The target is an Arm DNA-binding domain-containing protein from Bacteroidaceae, and the sequence used here may be only one domain of it. Domains of this family are best known from tyrosine recombinases, where they help to hold DNA.

Target: MKTNRSTFSILFYPNTSKIKKSGACPIVGRITVDGKNTTFSTGLEIMPDDWDNQTGTAKGQSKESVTINKQIEKLRNEISSHYNNMVQ

The binding site joined two kinds of surface. One was a strand region carrying F8, I31, V33, T38, F40 and S41, which ran into a loop at T42 and G43. The other was a helical face with Q71, K74, L75, E78, I79, H82, Y83 and M86. The patch was therefore largely greasy and aromatic, with a few polar groups and the charges of K74 and E78 at its helical side.

The binder was a nanobody of 124 residues, numbered sequentially along the chain.

Starting binder: QVQLQESGGGLEQAGDSLRLSCAASGLTFSLAVAGWFRQAPGKEREFVAYIDLDDGSTYYTNSVKGRFTISRDNAKNTVYLQMNSLKPEDTAVYYCARGFGLGDLRRELSYKYWGQGTQVTVSS

Modelled complex:
Amino acid sequence: MKTNRSTFSILFYPNTSKIKKSGACPIVGRITVDGKNTTFSTGLEIMPDDWDNQTGTAKGQSKESVTINKQIEKLRNEISSHYNNMVQ
Amino acid sequence: QVQLQESGGGLEQAGDSLRLSCAASGLTFSLAVAGWFRQAPGKEREFVAYIDLDDGSTYYTNSVKGRFTISRDNAKNTVYLQMNSLKPEDTAVYYCARGFGLGDLRRELSYKYWGQGTQVTVSS
Repeated sequence: MKTNRSTFSILFYPNTSKIKKSGACPIVGRITVDGKNTTFSTGLEIMPDDWDNQTGTAKGQSKESVTINKQIEKLRNEISSHYNNMVQ
Repeated sequence: QVQLQESGGGLEQAGDSLRLSCAASGLTFSLAVAGWFRQAPGKEREFVAYIDLDDGSTYYTNSVKGRFTISRDNAKNTVYLQMNSLKPEDTAVYYCARGFGLGDLRRELSYKYWGQGTQVTVSS
């Protein structure tokens, strides 16, 4: 029985360092494994005021917000599944 | 949704060259690494090479060093394997793979997305 585990987390956030002329920011995913980070582009963007930093999700129930949140959860599930397969 | 398609395989003679391509489609998000693996008849699939898709750094298994070159064209979402000085021992189905850059990149388990493979046959 293993007594030690790798730590694993994913954070999504709008990258306000890359704000576009429209005011939208690309949403970035940050994967942390054992204290080491890697980031990736989600291919999504959002106005910073439409992002909820506490929940790490888009605010509200608009079609756009629901679509963004659905895509983020799909990515979270795919990456988490992949990590779990790697560490068994 | 994400699909990887290898192409460029074929029948070559020892000493010849061949270039494989791997085009990705259905990718709405970025991936950090791409790799090539190969499986000879009756053998387990083995690592050939990987490339970091952001900075272009590469790593090769010893048996292909100096002969094979992995490269990328990010604008076309395509990864290549240039295979020079081919040997009969290079005969295999070649698979491209992509991943998030997690774990040991020489391991199959570190790659989430895989192509269906392209056959390379090298006659003596």

In the starting model, CDR1 lay near the loop: F29 packed against T42 and L75, while S30 packed on S41, paired with it backbone to backbone, and used its side chain to H-bond the S41 backbone. CDR3 covered the greasy patch, with F100 on I31 and I79 and L102 on I31 and M86. Further along CDR3, K112 packed on H82 and Y113 H-bonded to E78.

Everything reported here, structures and outcomes alike, was computed from a model's own estimate of the interface, and nothing was measured. Each round applied one or two mutations to the reference, meaning the best design so far. A variant that ranked higher became the new reference; otherwise the reference stood.

## Round 1: Y113->F

The mutation removed the hydroxyl from binder Y113 in CDR3, the group that let this side chain H-bond to target E78. The aromatic ring was kept.

The variant scored level with the reference, which was retained. F113 made no lasting contact with the target, and the E78 bond was gone. Elsewhere, S30 lost its backbone pairing with S41 but packed on F40, and F100 reached H82. The even result suggests that the Y113 hydroxyl added little to predicted binding in this setting.

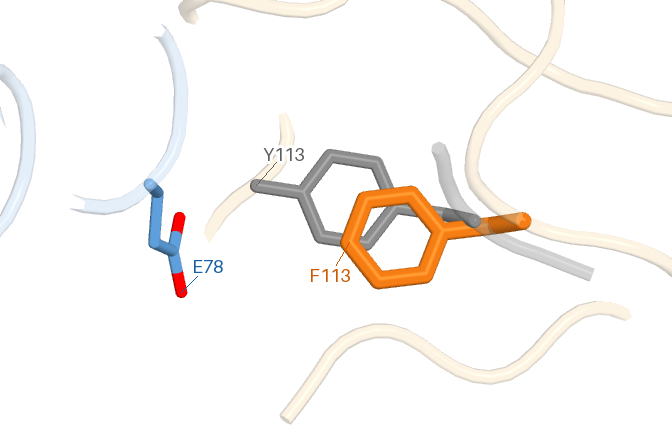
Y113->F beside target E78, with the old side chain in gray, the new one in orange and target residues in blue. Here and below, any dashes link polar atoms that lie close in one sampled model; the description keeps to bonds found in a majority of the models.

## Round 2: T28->Y with S30->Y

Two CDR1 positions became tyrosine together. T28 had only grazed T42 and G43 on the target, whereas S30 held S41 through backbone pairing, a side-chain H-bond and packing.

By the model, the double variant was less likely to bind, and the reference stayed in place. Neither tyrosine was placed with confidence, so no new contacts could be read. Two large aromatic rings may have been too bulky for a segment lying so close to the S41 strand, but the pair was tested together and the fault cannot be assigned to either one.

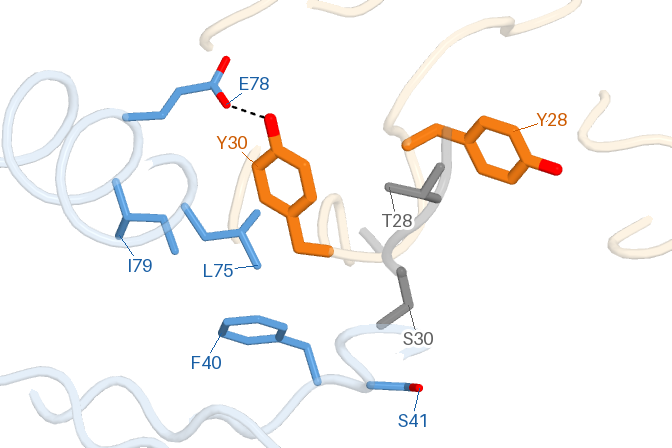
T28->Y and S30->Y near target F40, S41, L75, E78 and I79.

## Round 3: L102->Y with S110->N

Both mutations fell in CDR3. L102 packed on target I31 and M86, and S110 made slight contact with H82 and M86.

The predicted effect was negative, and the reference was unchanged. The model was unsure where either new side chain sat. Tyrosine brings a polar hydroxyl and a rigid ring to a place where leucine had met greasy side chains, which may have been unfavorable; the contribution of S110->N remains unknown.

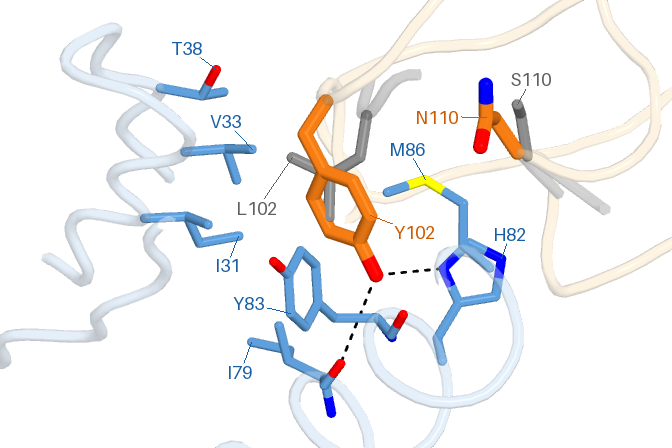
L102->Y and S110->N near target I31, V33, T38, I79, H82, Y83 and M86.

## Round 4: G103->F

G103, next to L102 in CDR3, had no side chain and only brushed M86 on the target. The mutation placed a large aromatic ring there.

The variant scored below the reference and was not carried forward. F103 had no reliable position in the model, so the greasy surface nearby gave it no contact that could be trusted. A likely reason is size: the site may have had little room for a ring where glycine had been.

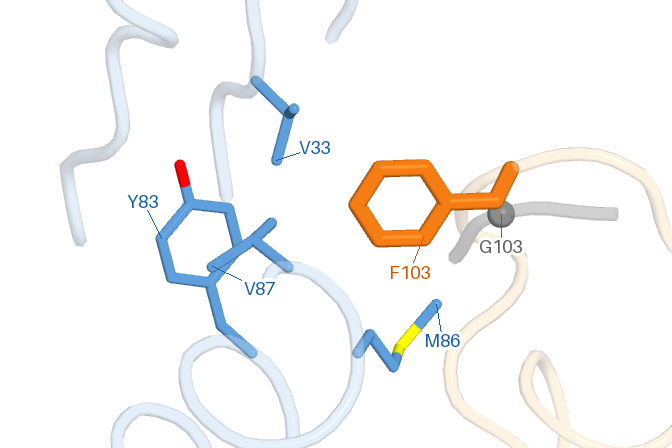
G103->F near target V33, Y83, M86 and V87.

## Round 5: S30->V

Here S30 was changed alone. Its side chain H-bonded to the S41 backbone and packed on S41, and its own backbone paired with the same residue. Valine cannot make the side-chain bond.

Predicted binding was essentially unchanged, so the reference stood. V30 kept the backbone pairing with S41 but lost the other two contacts, while F100 gained packing on H82. The serine side chain's H-bond therefore appeared dispensable, perhaps because the backbone pairing still held this stretch in place.

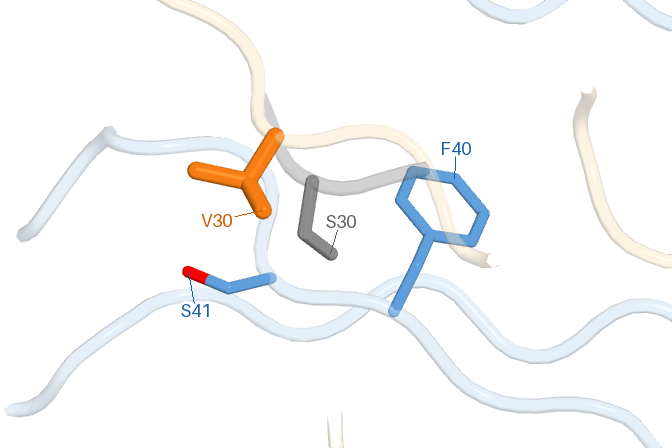
S30->V beside target F40 and S41.

## Round 6: A32->P with R107->Y

A32 in CDR1 had no lasting contact with the target, and R107 in CDR3 only skimmed M86. The first mutation introduced a rigid proline; the second replaced a positive charge with an aromatic ring.

The pair was predicted to improve binding, and the double variant became the new reference. P32 came lightly against T38, T39 and F40, while Y107 settled on nothing in the target. F100 also gained an H-bond from its backbone to T38. Proline's rigidity may have helped to hold CDR1 near the strand, but the two mutations arrived together and the gain cannot be divided between them.

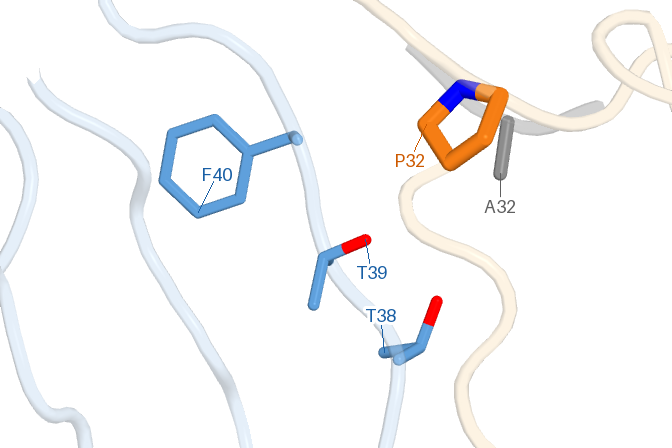
A32->P near target T38, T39 and F40.

## Round 7: G101->P

The reference now carried P32 and Y107. G101, between F100 and L102 in CDR3, had made only faint contact with target T38. Proline gave this position a compact, nonpolar side chain and a stiffer backbone.

The variant was more likely to bind, by the model, and replaced the reference. P101 packed on I31, T38 and F40, and the binder shifted on the target. F29 moved off T42 and onto K74 and E78, the T28 backbone H-bonded to Q71, and S30 gave up its backbone pairing and packing with S41. The new nonpolar contact of P101 probably helped, although the shift makes its share hard to judge.

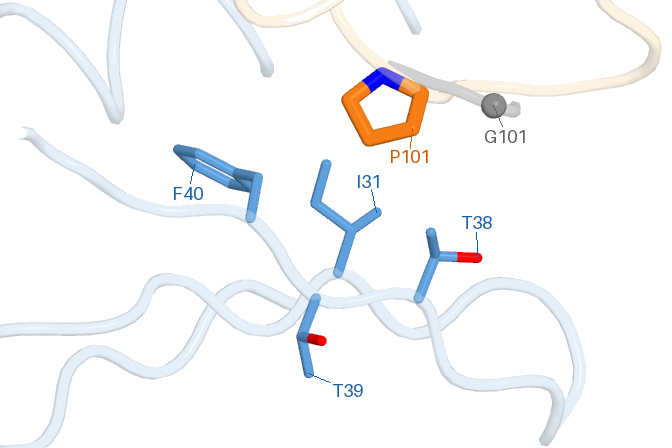
G101->P near target I31, T38, T39 and F40.

## Round 8: L102->M

In the reference, now with P101, L102 packed on target F8, I31, I79, H82 and M86. Methionine is similarly nonpolar, but longer and more flexible.

The two designs were predicted to bind about equally well, and the reference was kept. M102 held I31, I79, H82 and M86, giving up F8 and picking up Y83. Both side chains are flexible and greasy, which probably let either one fill the site.

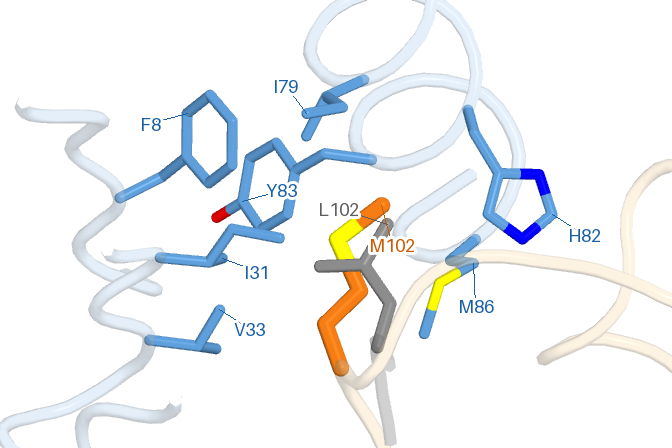
L102->M near target F8, I31, V33, I79, H82, Y83 and M86.

## Round 9: L102->V

The same leucine, with the same five target contacts, was shortened to valine. This kept the side chain nonpolar but reduced its reach.

The mutation was predicted to destabilize the complex, leaving the reference as it was. V102 packed on I31, Y83 and M86 but no longer on F8, I79 or H82, and a backbone H-bond from L109 to H82 also disappeared. Since methionine had matched leucine, the shorter reach of valine is the likeliest cause.

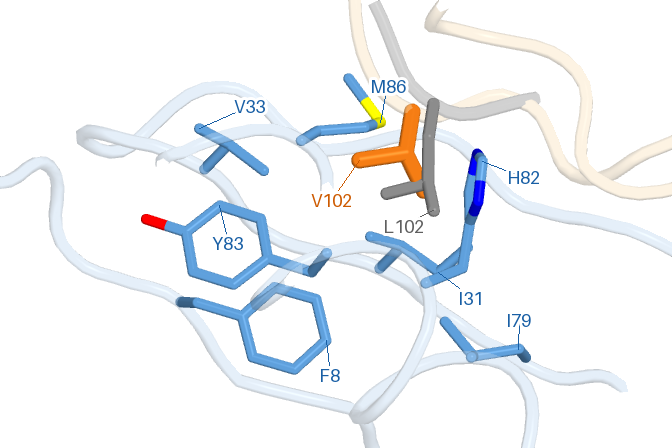
L102->V near target F8, I31, V33, I79, H82, Y83 and M86.

## Round 10: P101->Q with L102->W

Two neighboring CDR3 contacts changed at once. P101 packed on target I31, T38 and F40, and L102 on F8, I31, I79, H82 and M86. They became a polar glutamine and a bulky tryptophan.

Predicted binding was severely impaired, and the reference was not replaced. Neither new side chain could be placed reliably. Glutamine's polarity and tryptophan's bulk are both plausible causes, but this round could not separate them.

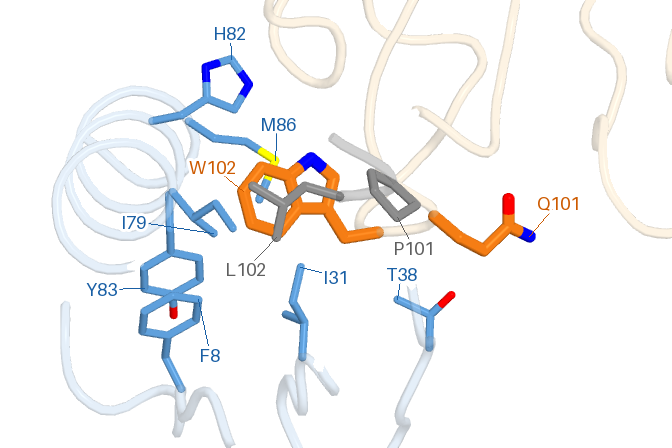
P101->Q and L102->W near target F8, I31, T38, I79, H82, Y83 and M86.

## Round 11: P32->S

P32, part of the reference since round 6, packed on target F40. Serine is smaller, polar and less rigid.

The variant scored far below the reference, which was retained. S32 only grazed F40, and the rest of CDR1 rearranged: F29 left K74 and L75 for G43, T28 lost its backbone H-bond to Q71, and S30 moved onto F40. F100 picked up H82, too. The loss of proline's nonpolar surface and stiffness may explain the drop, which marks P32 as important to this reference.

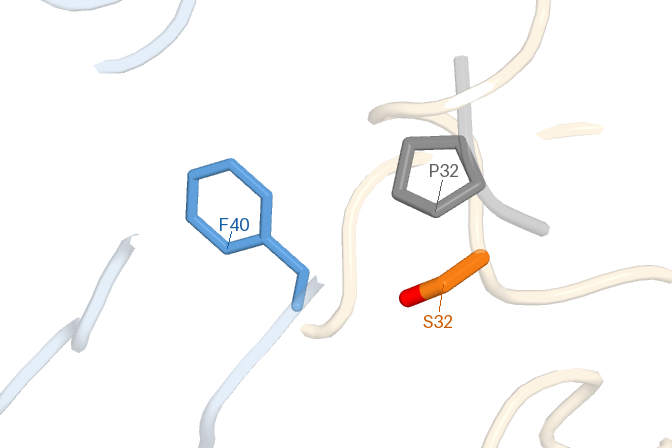
P32->S beside target F40.

## Round 12: F100->N

The F100 side chain packed on L75, E78 and I79 along the target helix. The mutation exchanged its large aromatic ring for a small polar amide.

This was predicted to destabilize the complex strongly, so the reference remained. N100 had no dependable placement and offered no readable contact. Asparagine cannot supply the same nonpolar surface to L75 and I79, which is the probable reason for the loss.

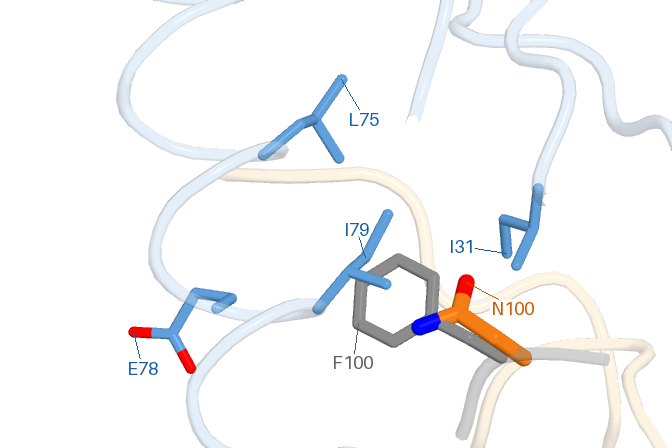
F100->N, laid onto the earlier design's pose, near target I31, L75, E78 and I79.

## Round 13: D54->A with S110->Y

D54 in CDR2 used its side chain to H-bond the backbone of target S41, and also packed on that residue. S110 in CDR3 H-bonded to H82 through its backbone. The mutations removed the acid from one position and added a large ring at the other.

The double variant was much less likely to bind, by the model, and was set aside. The model gave no trustworthy position for A54 or Y110. Alanine cannot replace the aspartate's H-bond, which may account for part of the loss, but the bulk added at 110 could equally have contributed.

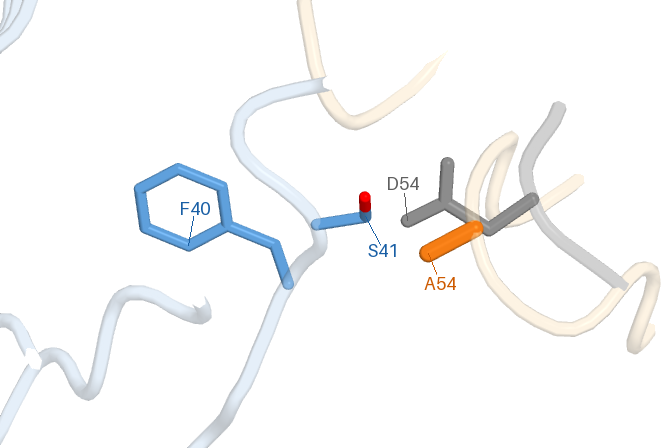
D54->A near target F40 and S41.

## Round 14: F29->M

F29 in CDR1 packed on target K74, L75 and E78. Methionine kept a sizable nonpolar side chain but removed the aromatic ring.

The ranking was practically unmoved, and the reference stayed. M29 packed on the same three residues. The site therefore seemed to need nonpolar bulk here more than aromaticity.

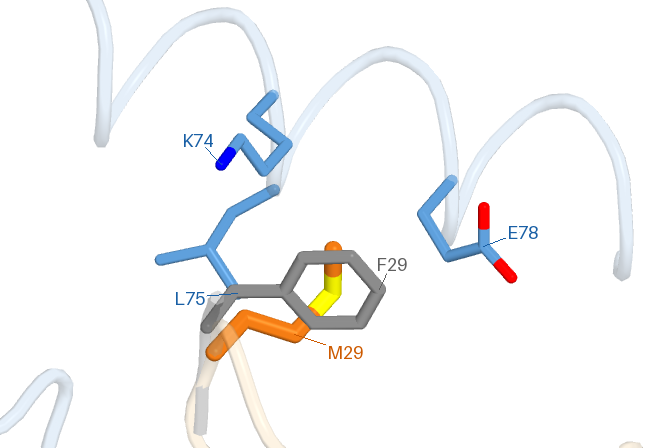
F29->M near target K74, L75 and E78.

## Round 15: S30->L with L102->Y

S30 now H-bonded through its side chain to the S41 backbone and packed on T42. L102 covered F8, I31, I79, H82 and M86. The first became a greasy leucine and the second a tyrosine.

The predicted effect was strongly negative, and the reference held. Neither residue had a confident position. Tyrosine's polar, rigid side chain may have suited the greasy site poorly, as it may have in round 3, but both tests of L102->Y included a second mutation.

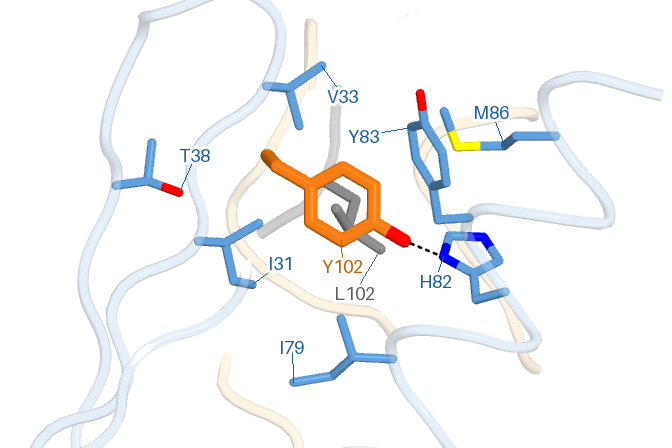
L102->Y near target I31, V33, T38, I79, H82, Y83 and M86.

## Round 16: P101->F

P101 packed on target I31, T38 and F40. Phenylalanine is also nonpolar, but much larger and without proline's backbone constraint.

The mutation was predicted to impair binding, and P101 stayed in the reference. F101 kept only T38. F29 left K74 and E78 for T42, the T28 bond to Q71 was lost, S30 regained its backbone pairing with S41, and F100 packed on I31. The larger ring probably fitted less well than the compact proline, so more greasy surface alone was not enough.

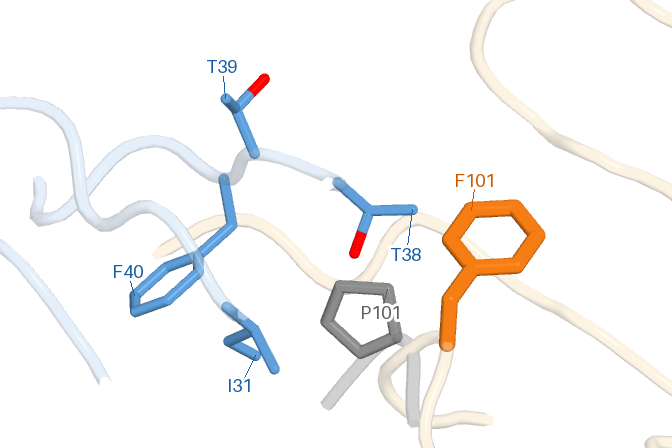
P101->F near target I31, T38, T39 and F40.

## Round 17: S30->K

S30 still H-bonded to the S41 backbone through its side chain and packed on T42. Lysine put a long, positively charged side chain in its place.

The variant scored above the reference and replaced it. K30 kept the packing on T42 but not the H-bond to S41, while F100 added packing on F40. That extra aromatic contact may have helped; the contacts of K30 itself do not explain the gain.

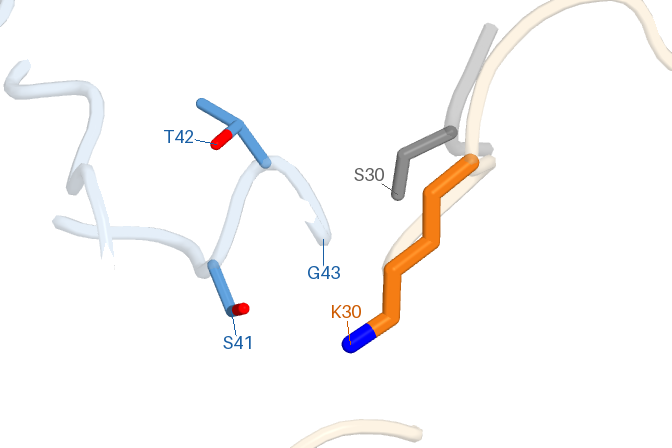
S30->K near target S41, T42 and G43.

## Design after the last round

The round 17 variant was the overall best, carrying S30->K, A32->P, G101->P and R107->Y. It was predicted to bind far better than the starting design, with moderate confidence in its modelled interface.

Final binder: QVQLQESGGGLEQAGDSLRLSCAASGLTFKLPVAGWFRQAPGKEREFVAYIDLDDGSTYYTNSVKGRFTISRDNAKNTVYLQMNSLKPEDTAVYYCARGFPLGDLRYELSYKYWGQGTQVTVSS

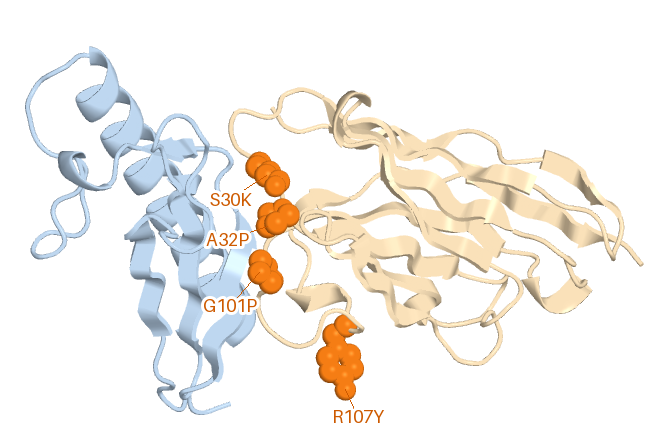
The whole final complex, with the target in pale blue, the binder in pale orange and the side chains that differ from the start as orange spheres.

## What this target wants from a binder

The predictions favored a nonpolar CDR3 core set between the target's strands and helix. Position 102 needed a flexible, greasy side chain with enough reach: leucine and methionine ranked alike, while valine fell behind. Tyrosine and tryptophan appeared there only in losing pairs, so the case against them is weaker. At 100, phenylalanine was strongly favored over asparagine, and in the final model it packed on F40, L75 and I79. Position 101 favored compact proline over glycine and phenylalanine; glutamine was tried only alongside L102->W.

In CDR1, position 29 needed nonpolar bulk against K74, L75 and E78, which phenylalanine and methionine supplied equally well. Proline at 32 was strongly favored over serine. Position 30 tolerated valine and did better with lysine, so its side-chain H-bond to S41 was not essential; tyrosine and leucine there were tested only in losing pairs.

The polar edge was less clearly resolved. D54 H-bonded to the S41 backbone and is worth keeping, though its removal was tested only together with S110->Y. Y113 still reached E78 in the final model, but losing its hydroxyl had cost nothing in the starting design. K112, never varied, formed a predicted salt bridge with E78, a sensible pairing of opposite charges.

The predictions advise against a large ring at 103, a short or polar side chain in the greasy core, and any assumption that a bigger side chain will bind better.